Our target was a cell-wall binding lipoprotein from Bacillaceae, possibly a single domain of it: MILLVGCSQNTAEDVFNHLEKAVELEQPFEEQQAVLVEAEEKEHQIYEEAIALGLDEFEQIIVLSDEALSSIDQREEAVSLEKESIESSYEEFKQVELLQEEFDDEELLSLFKGFSNEMESRYESYQQLFENYTHSIQLDRELFQLLKEEDLELIDLQTKIDEVNDSYQKVNELKEQFNDFTTQYNQSKQAFYEAANLDVTYVDSND

Our starting binder was a 113-residue nanobody: EVQLVESGGGVVQPGGSLRLSCVASRIDGGPLAMAWYRQTPGNQRDWLATIELRNRKEYADSVKGRFTVSRDNAKNTVYLQMNSLRPEDTALYYCRDELRGYWGQGTLVTVSS

This is the structural model for those sequences.
């Protein structure tokens, strides 16, 4: 039987354990980041090679386009793994919200509400990011399908390129928003740990 | 947003050659159809040559056989090679993104003895 001062300290330790499990559940999300960057770079290089070829090399344009489409399929699978990881982490985080009513320390409750609100904003921003990135992936598919048309109309290709570029501008804005909420959440979570006298030297997540 | 910068203009004697460059800066996906035009004072811009995706090229009759358009996609650059230059080729030379309608600032070519 452990004797502790106040119910809020036991609750804070339960919160800590759930939040650390949520961090572990996001490991697959982090692992996919390099996969996505490498695939995007590969697909860009394929595009540049394909548009440099003349029409007497049209069979090679098709081969390159199919290689890019295969890379896009693999990239979409990586995005699915990211989403599963974020959803699993968020489900664990929602267990923490059930503990809100157990706090009898007003400072700890205030800090708890602070980081909880930031996690909700982070999760909403991820949903927007996922939706917009999936849209960009579909536009990328359409781009490479257009390159496989022997009678390709240049205005159709130009329109598709502009749509792709606009969509990735939106994705980049949403990435920045997501990263900002992640930073805010981590800072507020750290302030909660400190106020609860939880030793953060056991957990070094700084990059 | 497409930004076009021409270079390579200068003074050359009749019968000489020049190579103009048009660099397309800050283009995602690159221009799919680029053209060269020229203009003398008081006149409309005259079309000279077009290069499209898959190396399709067309030339105005006035320059066919003397001018060659080419592309280096790695550098986002379109070239106009001008051979056998004549005094009537003296003009301000422009590149244009034909699908988007953007013009460069122009580069001056003077053909004189």
């Amino acid at each position: 039987m452990i004797l502790l001062v106040g119910c809020s300290q036991n609750t804070a330790e339960d919160v800590f354990n759930h939040l650390e499990k949520a961090v572990e559940l996001e490991q697959p999300f982090e692992e996919q980041q390099a996969v996505l960057v490498e695939a995007e770079e590969k697909e860009h290089q394929i595009y540049e090679e394909a548009i440099a070829l003349g029409l007497d090399e049209f069979e090679q344009i098709i081969v390159l386009s199919d290689e890019a489409l295969s890379s896009i399929d693999q990239r979409e699978e990586a995005v699915s793994l990211e989403k599963e990881s974020i959803e699993s982490s968020y489900e664990e985080f929602k267990q923490v919200e059930l503990l809100q009513e157990e706090f009898d320390d007003e400072e700890l409750l205030s800090l708890f509400k602070g980081f909880s609100n930031e996690m909700e904003s982070r999760y909403e921003s991820y949903q927007q990011l996922f939706e917009n990135y999936t849209h960009s992936i579909q536009l990328d598919r359409e781009l490479f399908q257009l390159l496989k048309e022997e009678d390709l109309e240049l205005i159709d290709l130009q329109t598709k390129i502009d749509e792709v570029n606009d969509s990735y501008q939106k994705v980049n804005e949403l990435k920045e928003q997501f990263n900002d909420f992640t930073t805010q959440y981590n800072q507020s979570k750290q302030a909660f740990y400190e106020a609860a006298n939880l030793d953060v030297t056991y957990v070094d997540s700084n990059d | 947003e497409v930004q076009l910068v021409e270079s390579g203009g200068g003074v050359v004697q009749p019968g000489g050659s020049l190579r103009l460059s048009c660099v397309a800066s800050r283009i995602d996906g690159g221009p799919l159809a680029m053209a060269w035009y020229r203009q003398t004072p008081g006149n409309q811009r005259d079309w000279l040559a077009t290069i499209e995706l898959r190396n399709r090229k067309e030339y105005a009759d006035s320059v066919k056989g003397r001018f060659t358009v080419s592309r280096d996609n790695a550098k986002n650059t379109v070239y106009l090679q001008m051979n056998s230059l004549r005094p009537e080729d003296t003009a301000l030379y422009y590149c244009r993104d034909e699908l988007r309608g953007y013009w460069g600032q122009g580069t001056l070519v003077t053909v004189s003895s």

The site was mostly helical, formed chiefly by the target's Glu40 to Gly54 and Asp140 to Gln169 stretches. Numbering is sequential along each chain and follows no antibody scheme. At the start, the binder's CDR1 loop reached target Tyr47, Ile161 and Asn165, CDR2 lay against target Ile51 and Leu154, and CDR3 met target Gln158 and Asp162. All structures and outcomes here were computed, with no experiments behind them. Each trial was compared with the best design so far, which we will call the reference.

The first trial, L53N in CDR2, ranked lower than the starting design. The leucine had rested against target Ile51 and Leu154, whereas the asparagine variant could not be placed reliably. A polar amide was probably a poor partner for these oily side chains.

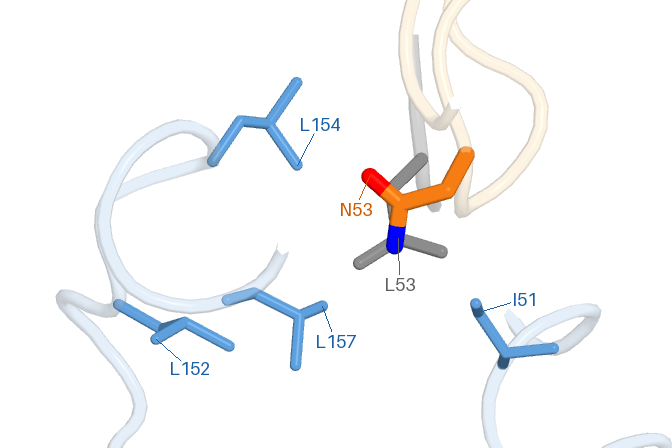
L53N near target Ile51 and Leu154, with the old side chain gray, the new one orange and target residues blue. The close-ups each come from a single predicted structure, whose polar contacts are dashed; some don't hold up in repeat predictions, and the text doesn't count them.

Pairing L53P with R100H in CDR3 left the ranking about level. Proline kept the contacts with target Ile51 and Leu154, and histidine replaced the salt bridge to target Asp162 with a hydrogen bond. Gains at binder Leu32 and Leu99 may have offset losses at binder Arg54.

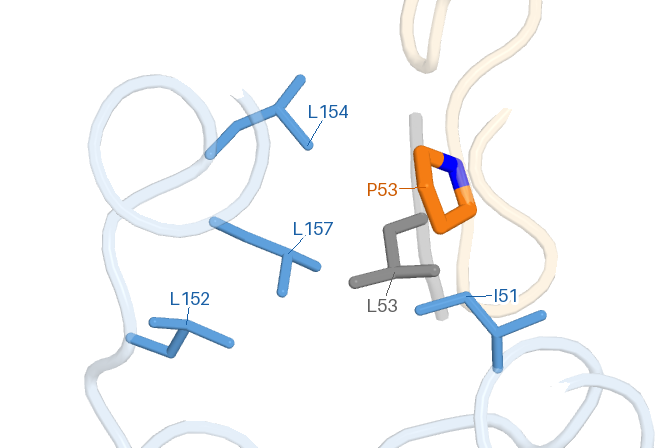
L53P beside target Ile51, Leu152, Leu154 and Leu157.

With D28N in CDR1, the modelled interaction was essentially unchanged. Aspartate had leaned on target Asn165, while asparagine only grazed it and Ile161. The negative charge apparently mattered little.

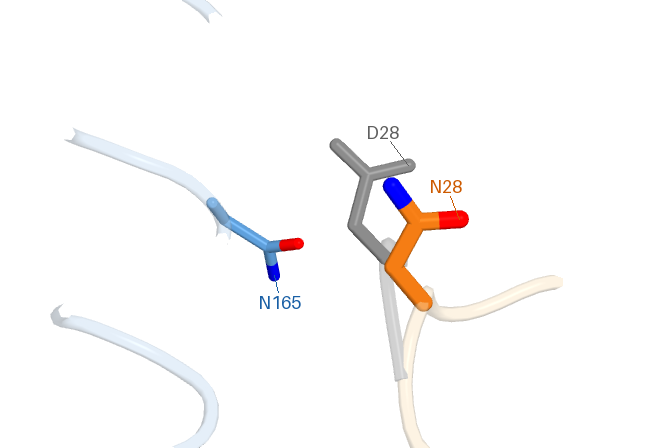
D28N beside target Asn165.

Next came R54V and R56G together in CDR2, and the design ranked far lower. Binder Arg54 had touched target Gly54, Leu55 and Phe58 and hydrogen-bonded to the target backbone at Leu147, Glu149 and Glu150. Binder Arg56 had no consistent partner. The variant found no dependable pose, perhaps because valine's side chain cannot donate hydrogen bonds, though neither edit was tested alone.

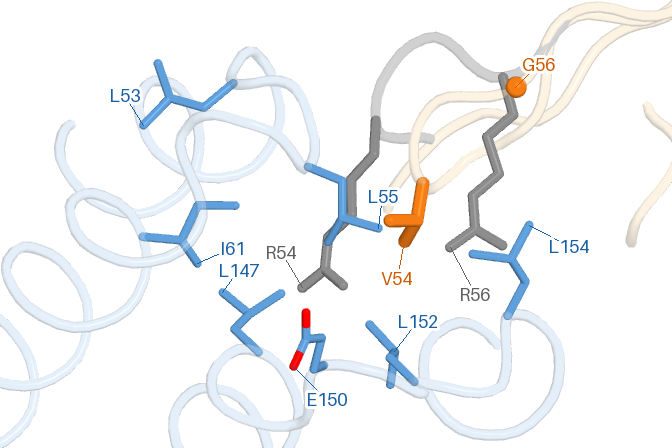
R54V and R56G, laid onto the earlier design's pose, near target Leu55, Leu147 and Glu150.

A33L, in CDR1, underperformed in silico. Alanine had only brushed target Leu154, and with leucine the binder's placement became uncertain, leaving no contacts to explain the decline.

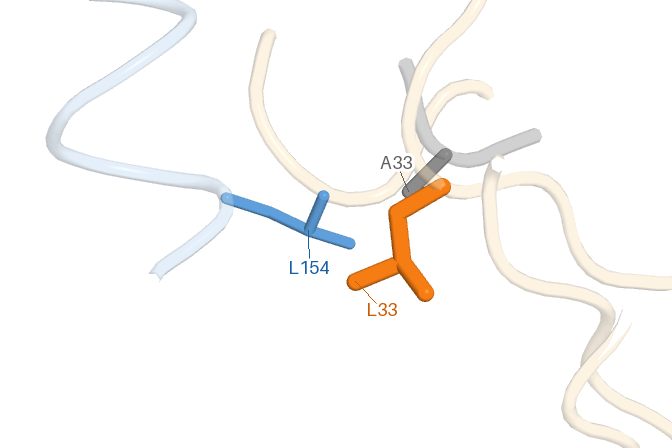
A33L beside target Leu154.

When R54N was combined with R100L, the modelled interaction got much weaker. The pair removed both the arginine that bonded to the target backbone and the one that paired with target Asp162, and no clear pose emerged. Both steep declines so far involved binder Arg54, which suggested, without proving, that its reach or charge mattered.

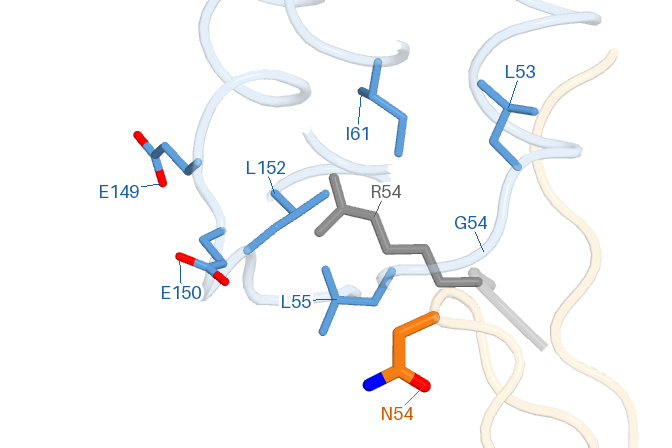
R54N, laid onto the earlier design's pose, near target Gly54, Glu149 and Glu150.

D28F ranked about even with the reference. Where aspartate had met only target Asn165, phenylalanine also reached His44, Tyr47, Leu143 and Val164, and its backbone hydrogen-bonded to Asn165. A broader footprint did not by itself improve the prediction.

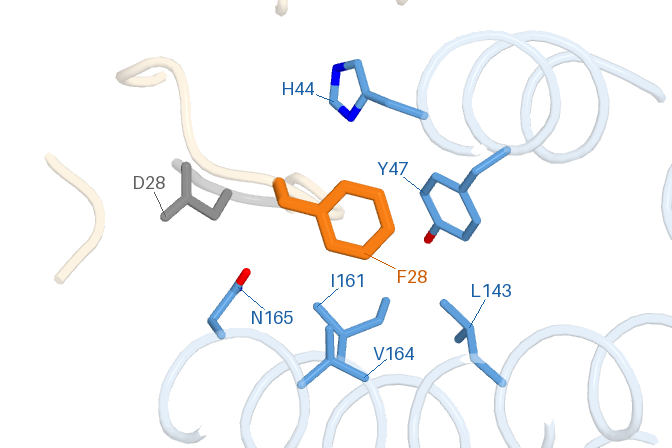
D28F among target His44, Tyr47, Leu143, Val164 and Asn165.

L53F made no appreciable difference to the ranking. The ring kept target Ile51 and Leu154 and added Leu152, Glu153 and Leu157, while binder Arg54 and Arg100 each lost some packing. This patch seemed to accept a larger hydrophobic group without rewarding it.

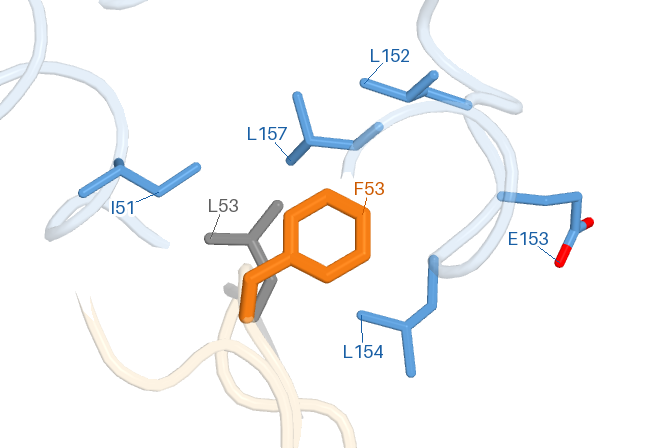
L53F beside target Ile51, Glu153, Leu154 and Leu157.

With G29V in CDR1, the modelled interaction got weaker. The glycine backbone had hydrogen-bonded to target Tyr47, but the valine variant had no well-defined placement. Branching close to the backbone may have disturbed the loop.

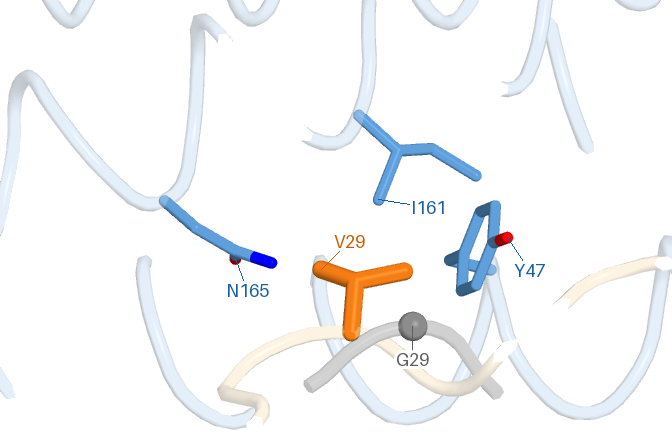
G29V near target Tyr47, Ile161 and Asn165.

G29R, at the same position, ranked lower. Again, an uncertain pose replaced the one with the bond to target Tyr47. A positive charge may have been unwelcome in the partly hydrophobic surroundings of target Leu143 and Val164.

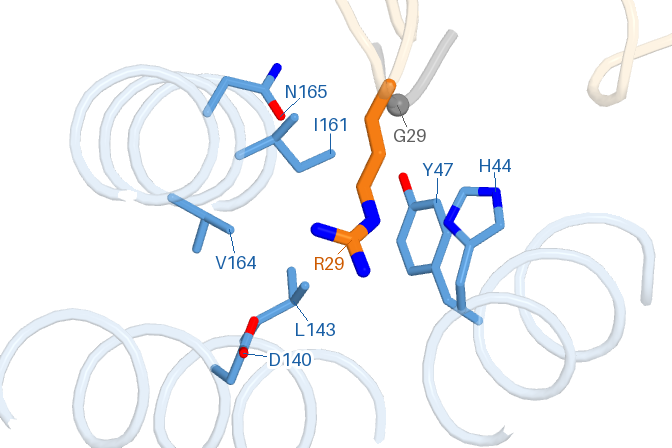
G29R among target His44, Tyr47, Asp140, Leu143 and Val164.

R56K performed on a par with the reference, which was still the starting design. Neither arginine nor lysine engaged the target consistently, and the edit preserved the charge.

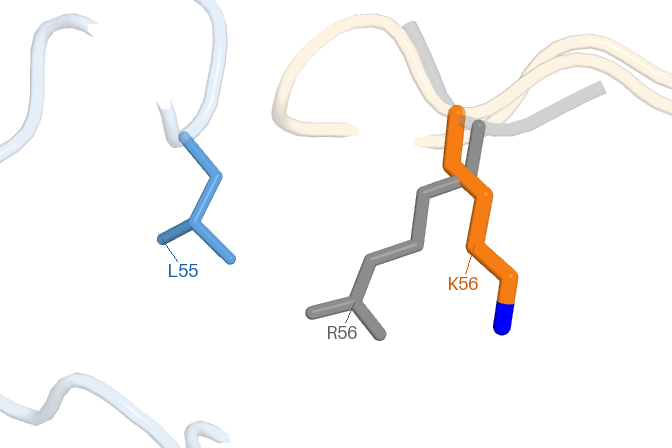
R56K near target Leu55.

A33K outperformed the starting design in silico and became the reference. Lysine, like alanine, only skimmed target Leu154, so the contacts did not explain the gain. Since leucine had fared worse here, added bulk alone was an unlikely reason.

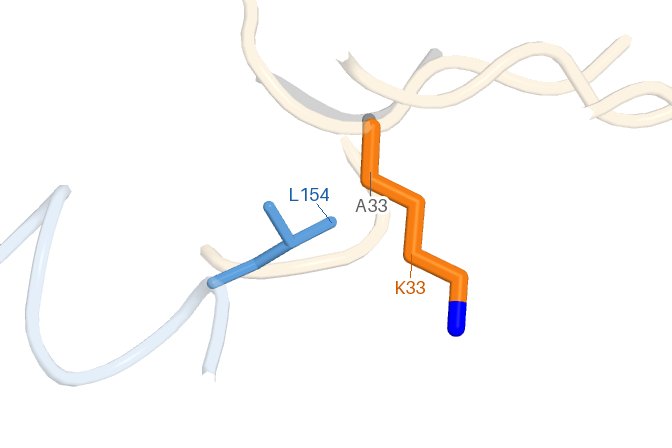
A33K beside target Leu154.

On that background, D28Y and G29Y were made together, and the modelled interaction got much stronger. In the reference, both positions had made only glancing contact. Now binder Tyr28 lay against target His44, Asn165 and Tyr168, and binder Tyr29 against target His44, Tyr47, Leu143 and Val164. Both backbones hydrogen-bonded to target Asn165, and that of Tyr28 also to His44.

Aromatic rings plausibly suited this mixed aromatic and aliphatic surface between the helices, and position 29 evidently did not require glycine. Neither tyrosine was tested alone, so the credit belonged to the pair. The gain came even though binder Arg54 lost its bonds to target Leu147 and Glu149. Both edits were carried forward.

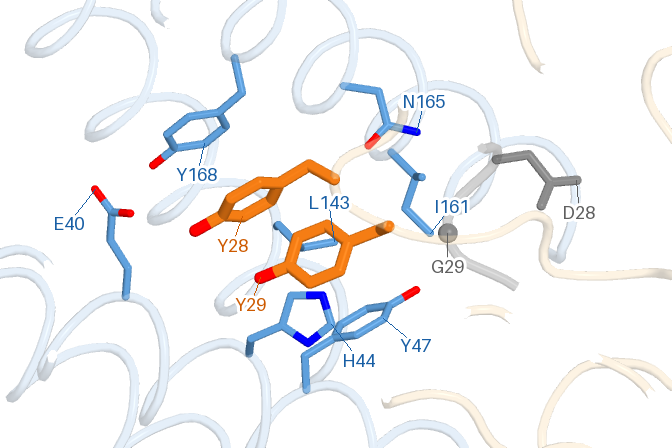
D28Y and G29Y among target His44, Tyr47, Leu143, Asn165 and Tyr168.

L32S, in CDR1, ranked far lower than this new reference. Leucine had nestled against target Leu154, Leu157, Gln158 and Ile161. Serine kept the backbone hydrogen bond to Gln158 and added another, but gave up all that packing. Covering this hydrophobic patch was apparently worth much more than an extra polar bond.

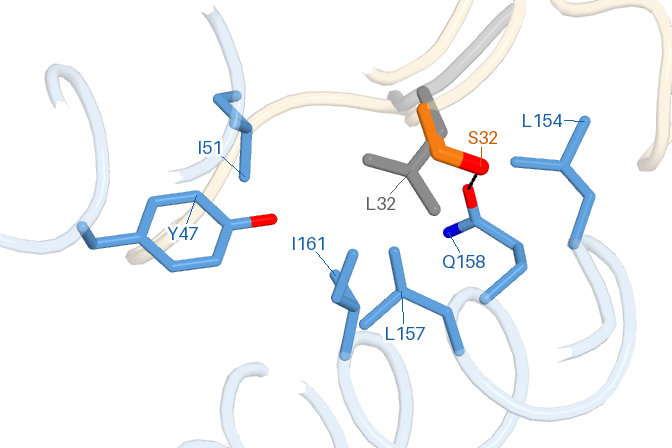
L32S beside target Leu154, Leu157, Gln158 and Ile161.

After R100S, the modelled interaction stayed about as strong. Arginine had formed a salt bridge with target Asp162, while serine made no lasting contact. The bridge therefore looked dispensable, at least in this background, though the reference kept its arginine.

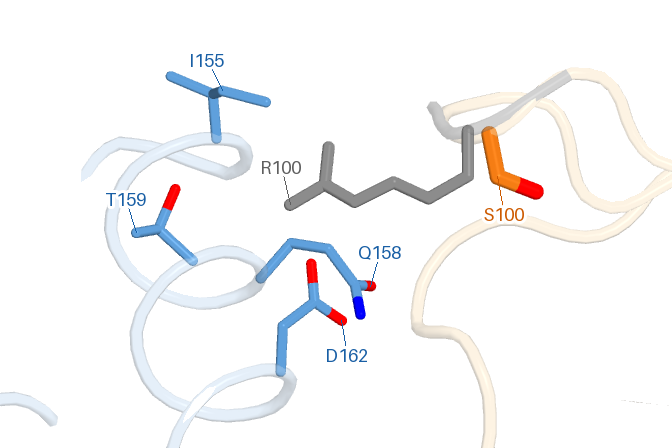
R100S near target Gln158, Thr159 and Asp162.

D97E, in CDR3, ranked higher and was carried forward. Aspartate had no regular contact, but glutamate, one carbon longer with the same charge, reached target Gln158. Elsewhere, binder Glu1 gained a backbone hydrogen bond to target Asp166 and binder Tyr28 met target Val164, while binder Leu32 and Leu53 lost some packing. The benefit may have come from the extra reach, a small shift of the interface, or both.

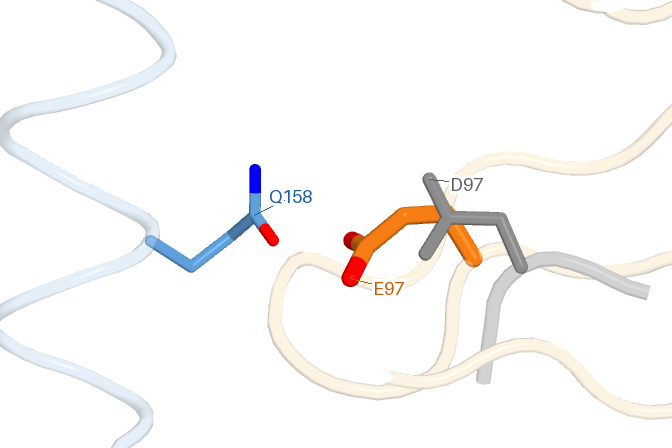
D97E beside target Gln158.

L53Y underperformed the updated reference in silico. Leucine had by then touched only target Ile51, and tyrosine added Leu154 and Leu157. However, binder Glu97 lost target Gln158, and binder Glu1 lost target Asp166. Phenylalanine had been tolerated earlier, so the hydroxyl or the changed background may have been responsible.

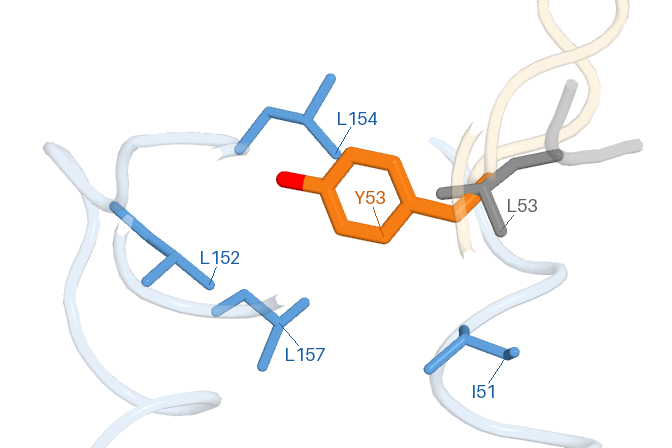
L53Y beside target Ile51, Leu152, Leu154 and Leu157.

The best design overall carried D28Y, G29Y, A33K and D97E, and it ranked far higher than the start, with a confidently predicted interface: EVQLVESGGGVVQPGGSLRLSCVASRIYYGPLKMAWYRQTPGNQRDWLATIELRNRKEYADSVKGRFTVSRDNAKNTVYLQMNSLRPEDTALYYCREELRGYWGQGTLVTVSS

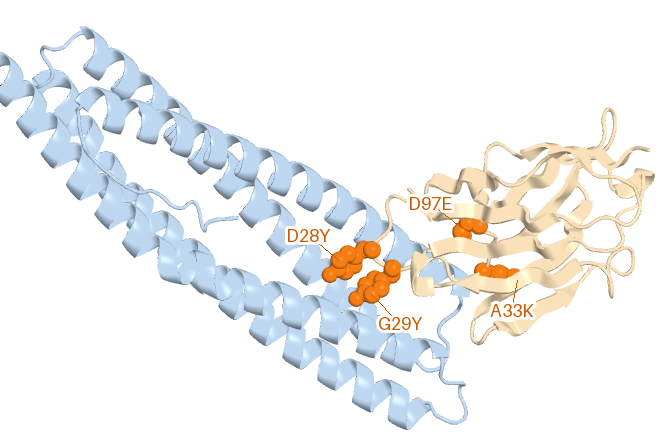
The final complex, with the target pale blue, the binder pale orange and side chains that differ from the start as orange spheres.

So what did this target want from a binder? Above all, the predictions favored a well-packed CDR1: tyrosines together at 28 and 29, against the target surface around His44, Tyr47 and Asn165, and leucine at 32, over target Leu157 and Ile161. They also favored glutamate at binder position 97, long enough to reach target Gln158, and lysine at 33, for reasons that stayed unclear. In CDR2, they favored a nonpolar side chain at 53 and probably arginine at 54. Binder Leu99 packed against target Leu154, Ile155 and Gln158 but was never varied, while binder Arg100 appeared replaceable.

On the binder, the predictions argued against serine at 32, valine or arginine at 29, leucine at 33, asparagine or tyrosine at 53, and both pairs of edits that removed Arg54. They also cautioned against judging an edit by its contacts alone, since several side chains touched more of the target without ranking any higher.